The target is the small ribosomal subunit protein uS8 of Escherichia coli.

Target sequence: MSMQDPIADMLTRIRNGQAANKAAVTMPSSKLKVAIANVLKEEGFIEDFKVEGDTKPELELTLKYFQGKAVVESIQRVSRPGLRIYKRKDELPKVMAGLGIAVVSTSKGVMTDRAARQAGLGGEIICYVA

Starting antibody Fv, numbered sequentially along each chain: VH: QVQLVQSGAEVKKPGASVKVSCKAFGYTSRGYAIHWVRQAPGQGLEWVGWISMNKDKTNYAQKFQGRVTMTRDTSISTAYMELSRLRSDDTAVYYCARNNVFQQYFDIWGQGTMVTVSS VL: DIQMTQSPSSVSASVGDRVTIACRASESVIIWLNWYQQRPGKAPQLLIYAASTLQSGVPSRFSGSGSGTDFTLTINSLQPEDFATYYCQQLDEYRSTFGGGTKLEIK

Modelled complex:
Amino acid sequence: MSMQDPIADMLTRIRNGQAANKAAVTMPSSKLKVAIANVLKEEGFIEDFKVEGDTKPELELTLKYFQGKAVVESIQRVSRPGLRIYKRKDELPKVMAGLGIAVVSTSKGVMTDRAARQAGLGGEIICYVA
Amino acid sequence: QVQLVQSGAEVKKPGASVKVSCKAFGYTSRGYAIHWVRQAPGQGLEWVGWISMNKDKTNYAQKFQGRVTMTRDTSISTAYMELSRLRSDDTAVYYCARNNVFQQYFDIWGQGTMVTVSS
Amino acid sequence: DIQMTQSPSSVSASVGDRVTIACRASESVIIWLNWYQQRPGKAPQLLIYAASTLQSGVPSRFSGSGSGTDFTLTINSLQPEDFATYYCQQLDEYRSTFGGGTKLEIK
Repeated sequence: MSMQDPIADMLTRIRNGQAANKAAVTMPSSKLKVAIANVLKEEGFIEDFKVEGDTKPELELTLKYFQGKAVVESIQRVSRPGLRIYKRKDELPKVMAGLGIAVVSTSKGVMTDRAARQAGLGGEIICYVA
Repeated sequence: QVQLVQSGAEVKKPGASVKVSCKAFGYTSRGYAIHWVRQAPGQGLEWVGWISMNKDKTNYAQKFQGRVTMTRDTSISTAYMELSRLRSDDTAVYYCARNNVFQQYFDIWGQGTMVTVSS
Repeated sequence: DIQMTQSPSSVSASVGDRVTIACRASESVIIWLNWYQQRPGKAPQLLIYAASTLQSGVPSRFSGSGSGTDFTLTINSLQPEDFATYYCQQLDEYRSTFGGGTKLEIK
């Protein structure tokens, strides 16, 4: 069954993989999924990611745990097909420092709420991660 | 029902310490911080600081640095604020309030704890 | 720290009146300004967040406006239950400050 929201599927695979204590999760690759994975890695929410395969590339995320507990405690889709959530630079969420991030798709790429604000960019709020 | 329930009133002498508790009901603490706000009699609201319920991280107003310590016990969904070296001008009602870390407001407040500091 | 200045400190009005309360920040808080209502003997309750968005369950007679440094709370057609003290608040990713409060007295 095709997913109507491939990003929601990505986030669900991460959530379920951590609940099952899996080392990694895989999914069909896309440019947007790779961009999200990079933000998650740079912010310390996943250990690593890689893309393998030529004709049907697969994205693999290496999940991260600390003292037996999943590092991602909450991951929540915000913008959805059928109800997109866009924010101007002045309206970007100000996530409490060190407690999480909002992942924002901007004209200059996918980045955190803090990075987008520093760059003076608004965009689509993809997800919240804590 | 979502609520924050605080410990009871305290009477203390100058120089003592007080520890106020704030227990959460009806929600998971994931993605929330607990803020502490005080209100001296007849006065306005004064922000003291916050503690994360899941990441053991704190931030205190400069006025309270060195005198306040915020802690938590996640097993019973409870945050604590301890204020040391009490003075008479620390007499106030102390509130806890929760903050979804992705949103910039306090949606649920505790009932308040009166702390009286008198000789 | 950002200082929040409310005016007036108190106001007396009749049921049915329109009341406007001002809040000024010492530097821009953009839209990240909230309003709380505190009835006597009770904890504060959220009225408005992000300058103009009503919290669920708040009557439509309440409205907020402004951005940057200057904000207003308006109560249209004042009701007896609106007797309370109102506080503005800025909250950013690190810390918060409150205004001094405005006490609304109803005849």

All structures and effects on binding described here come from computation, not from experiment.

The first variant combines VH Ser52 to Gly, Asn54 to Ser and Gln104 to Leu. The original residues respectively touch target Leu99, hydrogen-bond to target Glu73 and hydrogen-bond to the backbone of target Lys94. The prediction is enhanced binding, and this variant becomes the reference. VH Gly52 only grazes Leu99, VH Ser54 keeps the bond to Glu73, and VH Leu104 rests against Lys94 without a hydrogen bond. This comparison alone cannot apportion the gain.

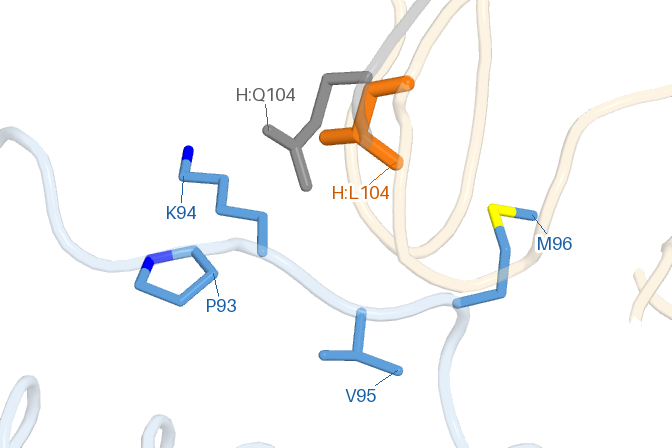
VH Gln104 to Leu, with the old side chain in gray, the new one in orange and target Pro93 through Met96 in blue. Only one of the repeated predictions is pictured each time, with dashes for its possible hydrogen bonds; only those that persist from model to model count as bonds in the text.

VH Gly52 to Ser restores a side chain where glycine scarcely reaches target Leu99. The change hurts predicted binding, so glycine stays. Serine regains the Leu99 contact, VH Lys55 forms a salt bridge with target Glu73, and VL Ile31 meets target Glu91. These added contacts do not explain the loss; glycine may permit a more favorable loop conformation.

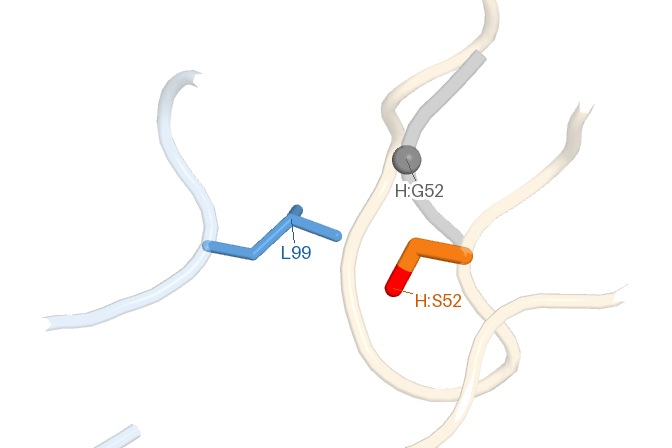
VH Gly52 to Ser beside target Leu99.

VH Thr58 to Lys alters a residue with no persistent target contact, and the accompanying VL Ile30 to Asp alters one lying against target Asp90. With both, the binder is expected to bind about as before, and the reference stands. VH Lys58 remains unengaged. VL Asp30 still touches Asp90, bringing two negative charges together at no evident net cost to the variant.

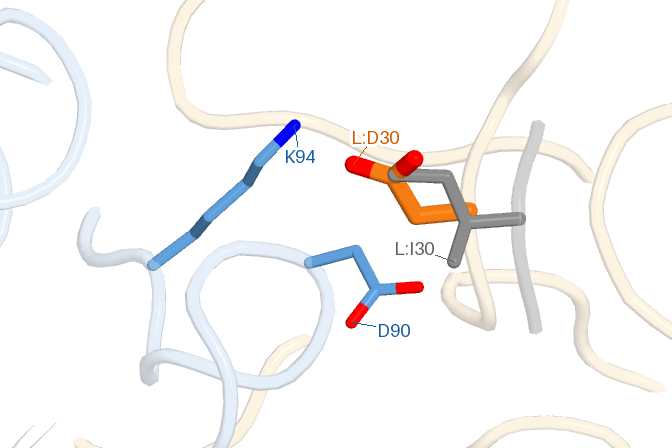
VL Ile30 to Asp near target Asp90 and Lys94.

VH Arg30 to Thr, Lys55 to Thr and Leu104 to Ile replace residues that contact target Glu73, Leu99 and Lys94, respectively. With the reference as the baseline, the set greatly lowers predicted affinity and is dropped. VH Ile104 still meets Lys94, but both threonines fall almost out of contact. Lost reach is a plausible cause, although an effect of the differently branched isoleucine cannot be excluded.

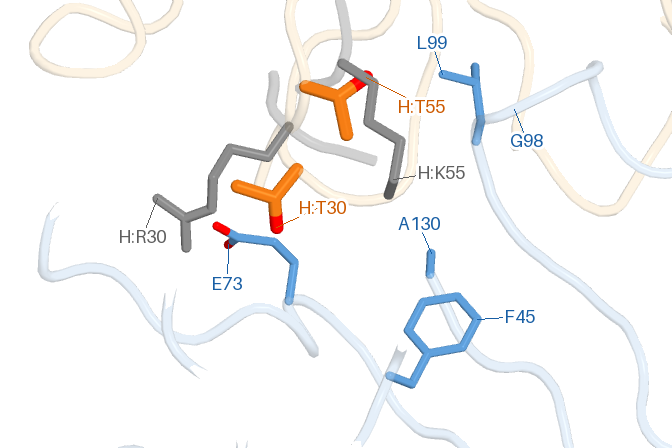
VH Lys55 to Thr and Arg30 to Thr, with target residues including Glu73 and Leu99.

VH Ser54 to Tyr and Leu104 to Tyr put aromatic rings in place of a hydrogen-bond partner of target Glu73 and a neighbor of target Lys94. The prediction is much reduced binding, and neither is kept. The complex can no longer be modelled reliably. One or both rings may be too large for their sites.

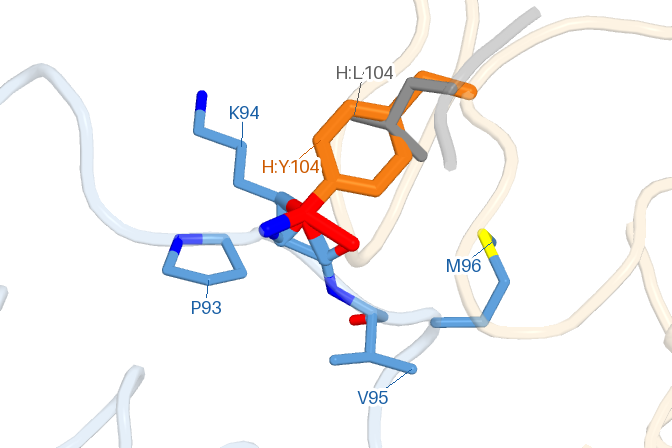
VH Leu104 to Tyr beside target Pro93 through Met96.

VH Asn99 to Tyr changes a CDR-H3 residue that sits against target Met96. This substitution badly hurts predicted binding, and asparagine is retained. No dependable binding geometry emerges, so the new contacts are unknown. The space beside Met96 probably accommodates a compact amide more easily than a phenol ring.

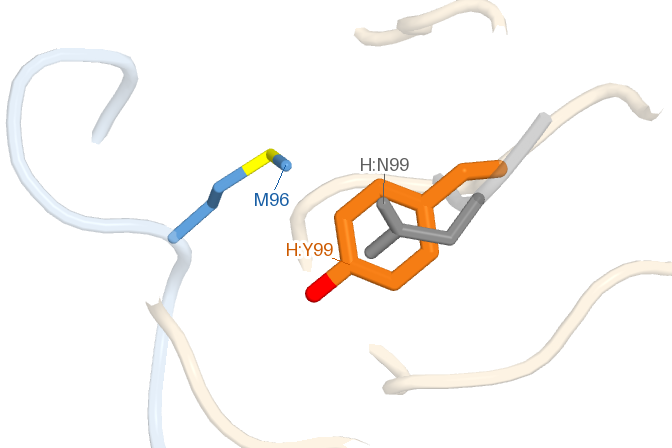
VH Asn99 to Tyr next to target Met96.

VL Glu93 to Trp replaces a residue that forms salt bridges with target Lys94 and Arg117, touches target Met96 and shares a backbone hydrogen bond with target Ala97. With tryptophan, the binder is expected to bind far less avidly, so glutamate stays. The variant's placement on the target is uncertain. Losing the negative charge between basic residues, adding bulk, or both could account for the decline.

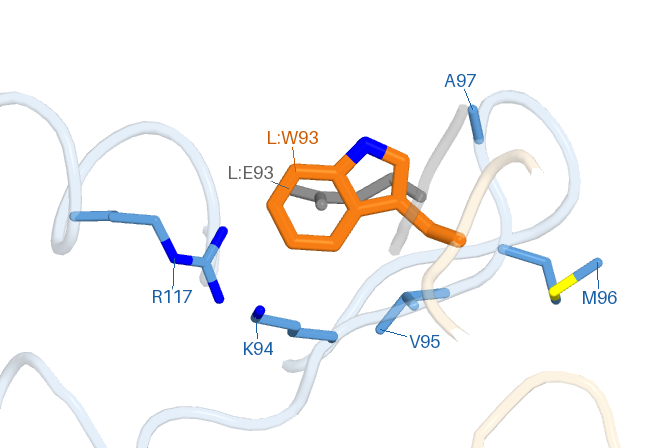
VL Glu93 to Trp among target Lys94, Met96, Ala97 and Arg117.

VH Gly31 to Val adds a side chain at a CDR-H1 position with no lasting target contact. Relative to the reference, it raises predicted affinity and is carried forward. Valine lies against target Glu73, and neighboring VH Arg30 gains a salt bridge to that glutamate. These additions appear to outweigh the approach of Arg30 to the like-charged target Lys69 and the loss of contact between VH Lys55 and target Leu99.

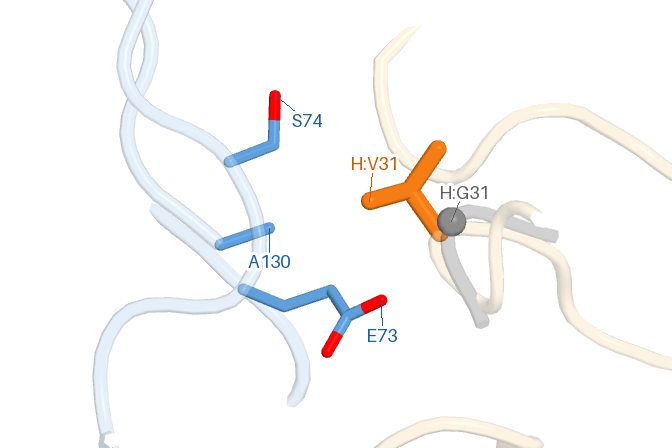
VH Gly31 to Val with target Glu73, Ser74 and Ala130.

VH Gly52 to Ser recurs in this new reference, where glycine again only brushes target Leu99. The prediction is reduced binding, and glycine is kept. Serine and VH Lys55 both engage Leu99, and VH Val31 reaches target Ser74, but VL Glu93 loses its salt bridge to target Arg117. That loss may contribute here, though a conformational preference for glycine would fit both serine variants.

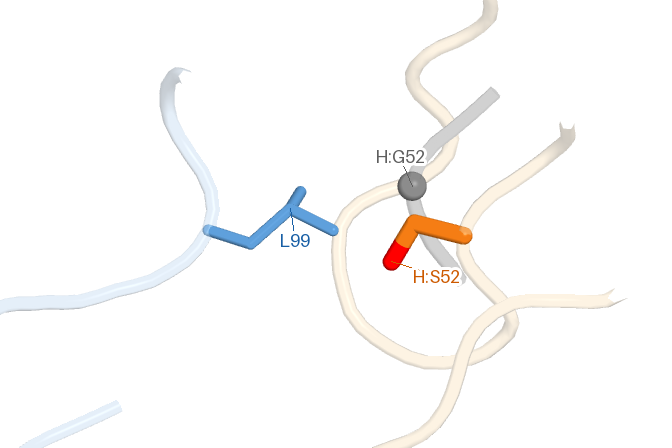
VH Gly52 to Ser, shown with target Leu99.

VH Ala33 to Leu is paired with VL Tyr94 to Leu. The alanine hardly reaches target Met96 and Leu99, while the tyrosine touches target Ala97 and hydrogen-bonds to target Arg114. The change is roughly neutral for predicted binding and is not adopted. VH Leu33 meets Leu99 and VL Leu94 meets Met96, but the Arg114 bond disappears, as does a backbone hydrogen bond between VH Val101 and Met96. Gains and losses across the interface seem to cancel.

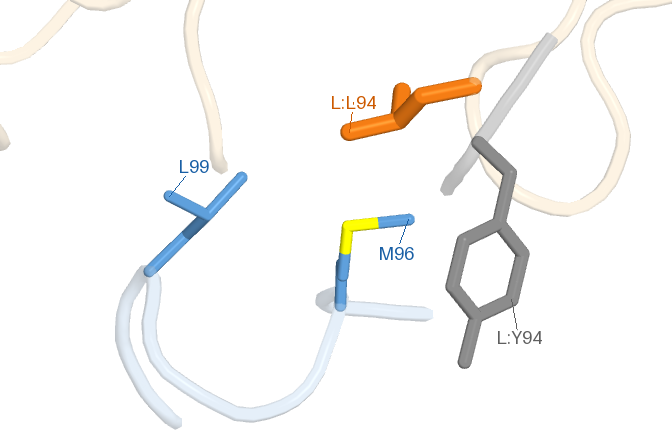
VL Tyr94 to Leu near target Met96 and Leu99, with the old binder superimposed on the new pose.

VH Val101 to Glu and Leu104 to Gln both alter CDR-H3. Besides its backbone bond, the valine nestles against target Met96 and Leu99; the leucine contacts target Lys94. With this pair, the binder is expected to bind much less avidly, and the reference is unchanged. The modelled arrangement is too uncertain to assign contacts. A charge among nonpolar side chains is a likely liability, though it is not tested alone.

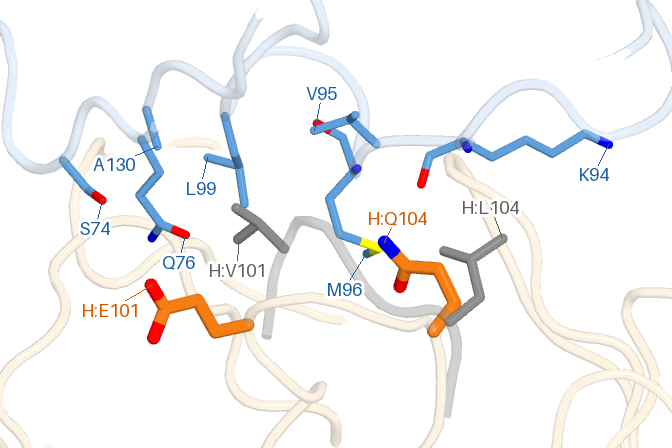
VH Val101 to Glu and Leu104 to Gln, superimposed on the earlier pose, near target Lys94, Met96 and Leu99.

VH Val101 to Glu next accompanies VH Phe102 to Tyr and VL Tyr94 to Phe. In the reference, VH Phe102 contacts target Val95, Tyr128, Val129 and Ala130, while the other two residues make the contacts described above. Against that baseline, the combination sharply lowers predicted affinity and is discarded. The binder shifts position: VH Glu101 has no stable partner, VH Tyr102 merely skims target Gln76, and VL Phe94 touches target Ala97 but lacks the hydroxyl that bonded to target Arg114. Added polarity may dislodge CDR-H3 from its hydrophobic patch, but the individual effects are unresolved.

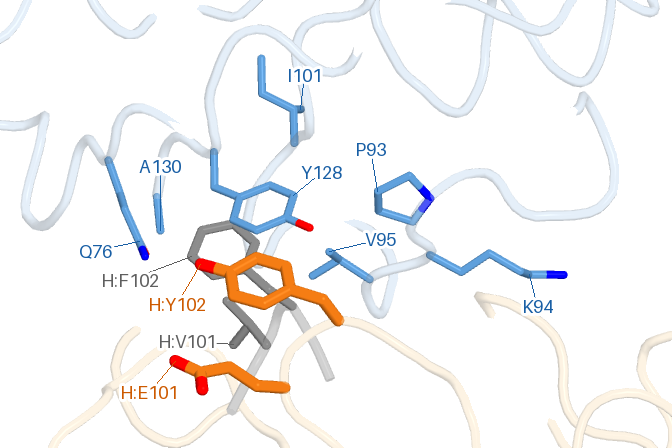
VH Phe102 to Tyr and Val101 to Glu, with target residues including Gln76, Val95, Tyr128 and Ala130.

VH Leu104 to Gln and VL Ile30 to Gly replace nonpolar side chains lying against target Lys94 and Asp90, respectively. The prediction is enhanced binding, and the variant becomes the reference. VH Gln104 touches target Pro93 and Lys94 and hydrogen-bonds to the latter's backbone. VL Gly30 makes little contact, but adjacent VL Ile31 gains a backbone hydrogen bond with Asp90 and meets target Glu91. Glycine may let CDR-L1 settle closer, and either new bond could contribute.

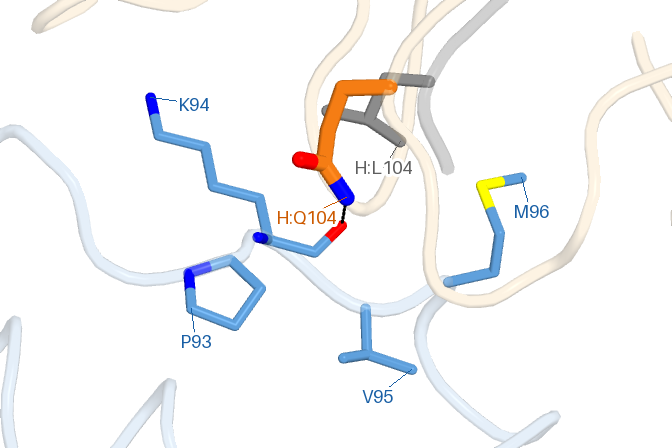
VH Leu104 to Gln alongside target Pro93 through Met96.

VH Lys57 to Thr, VL Ile31 to Leu and VL Tyr94 to Leu alter, in turn, the partners of target Leu99, of Asp90 and Glu91, and of Ala97 and Arg114. The change severely hurts predicted binding and is rejected. VH Thr57 and VL Leu94 make only marginal contact, and VL Leu31 keeps Glu91 but loses the Asp90 backbone bond. Several losses probably add up; VL Leu94 also occurs in a neutral variant, so it cannot simply take the blame.

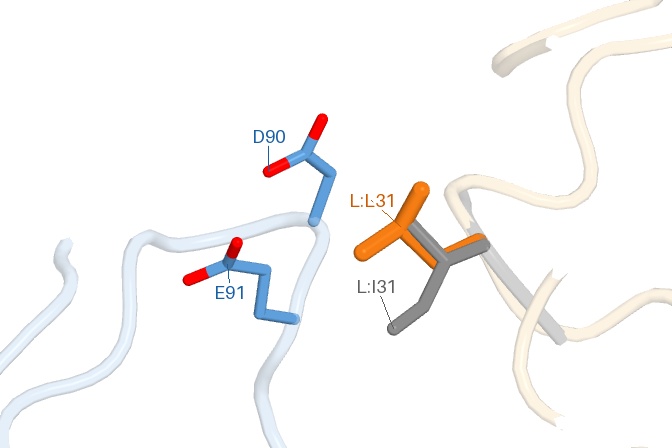
VL Ile31 to Leu beside target Asp90 and Glu91.

The best design overall carries VH Gly31 to Val, Ser52 to Gly and Asn54 to Ser, plus VL Ile30 to Gly, with VH position 104 back at its original glutamine. It is predicted to bind far better than the start, and its interface is modelled with confidence.

Final sequences: VH: QVQLVQSGAEVKKPGASVKVSCKAFGYTSRVYAIHWVRQAPGQGLEWVGWIGMSKDKTNYAQKFQGRVTMTRDTSISTAYMELSRLRSDDTAVYYCARNNVFQQYFDIWGQGTMVTVSS VL: DIQMTQSPSSVSASVGDRVTIACRASESVGIWLNWYQQRPGKAPQLLIYAASTLQSGVPSRFSGSGSGTDFTLTINSLQPEDFATYYCQQLDEYRSTFGGGTKLEIK

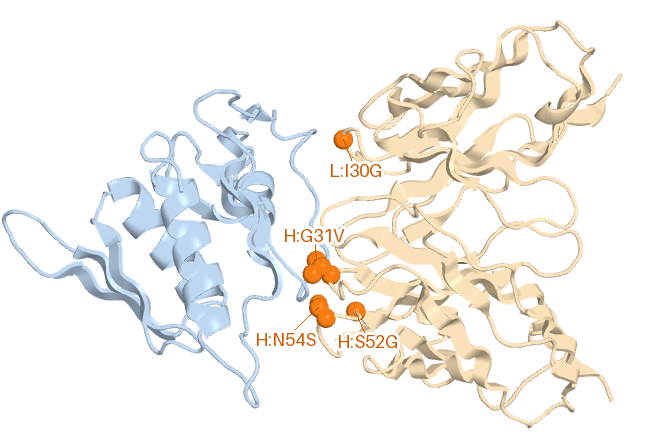
The final complex, with the target in pale blue, the binder in pale orange and side chains that differ from the start as orange spheres.

The predictions favor a binder that covers target Val95, Met96, Leu99 and the C-terminal strand with nonpolar side chains, here VH Trp50, Val101 and Phe102, with compact VH Asn99 alongside. They favor acidic VL Glu93 facing target Arg114 and Arg117, valine at VH 31 beside target Glu73, and glycine over serine at VH 52. Evidence from combined substitutions also supports long side chains at VH 30 and 55, and VH Gln104 together with VL Gly30, a pairing that comes with hydrogen bonds to the target backbone. The predictions disfavor large aromatics at VH 99 and VL 93, along with combinations that put a charge at VH 101, place tyrosines at VH 54 and 104, or shorten several contacting side chains at once.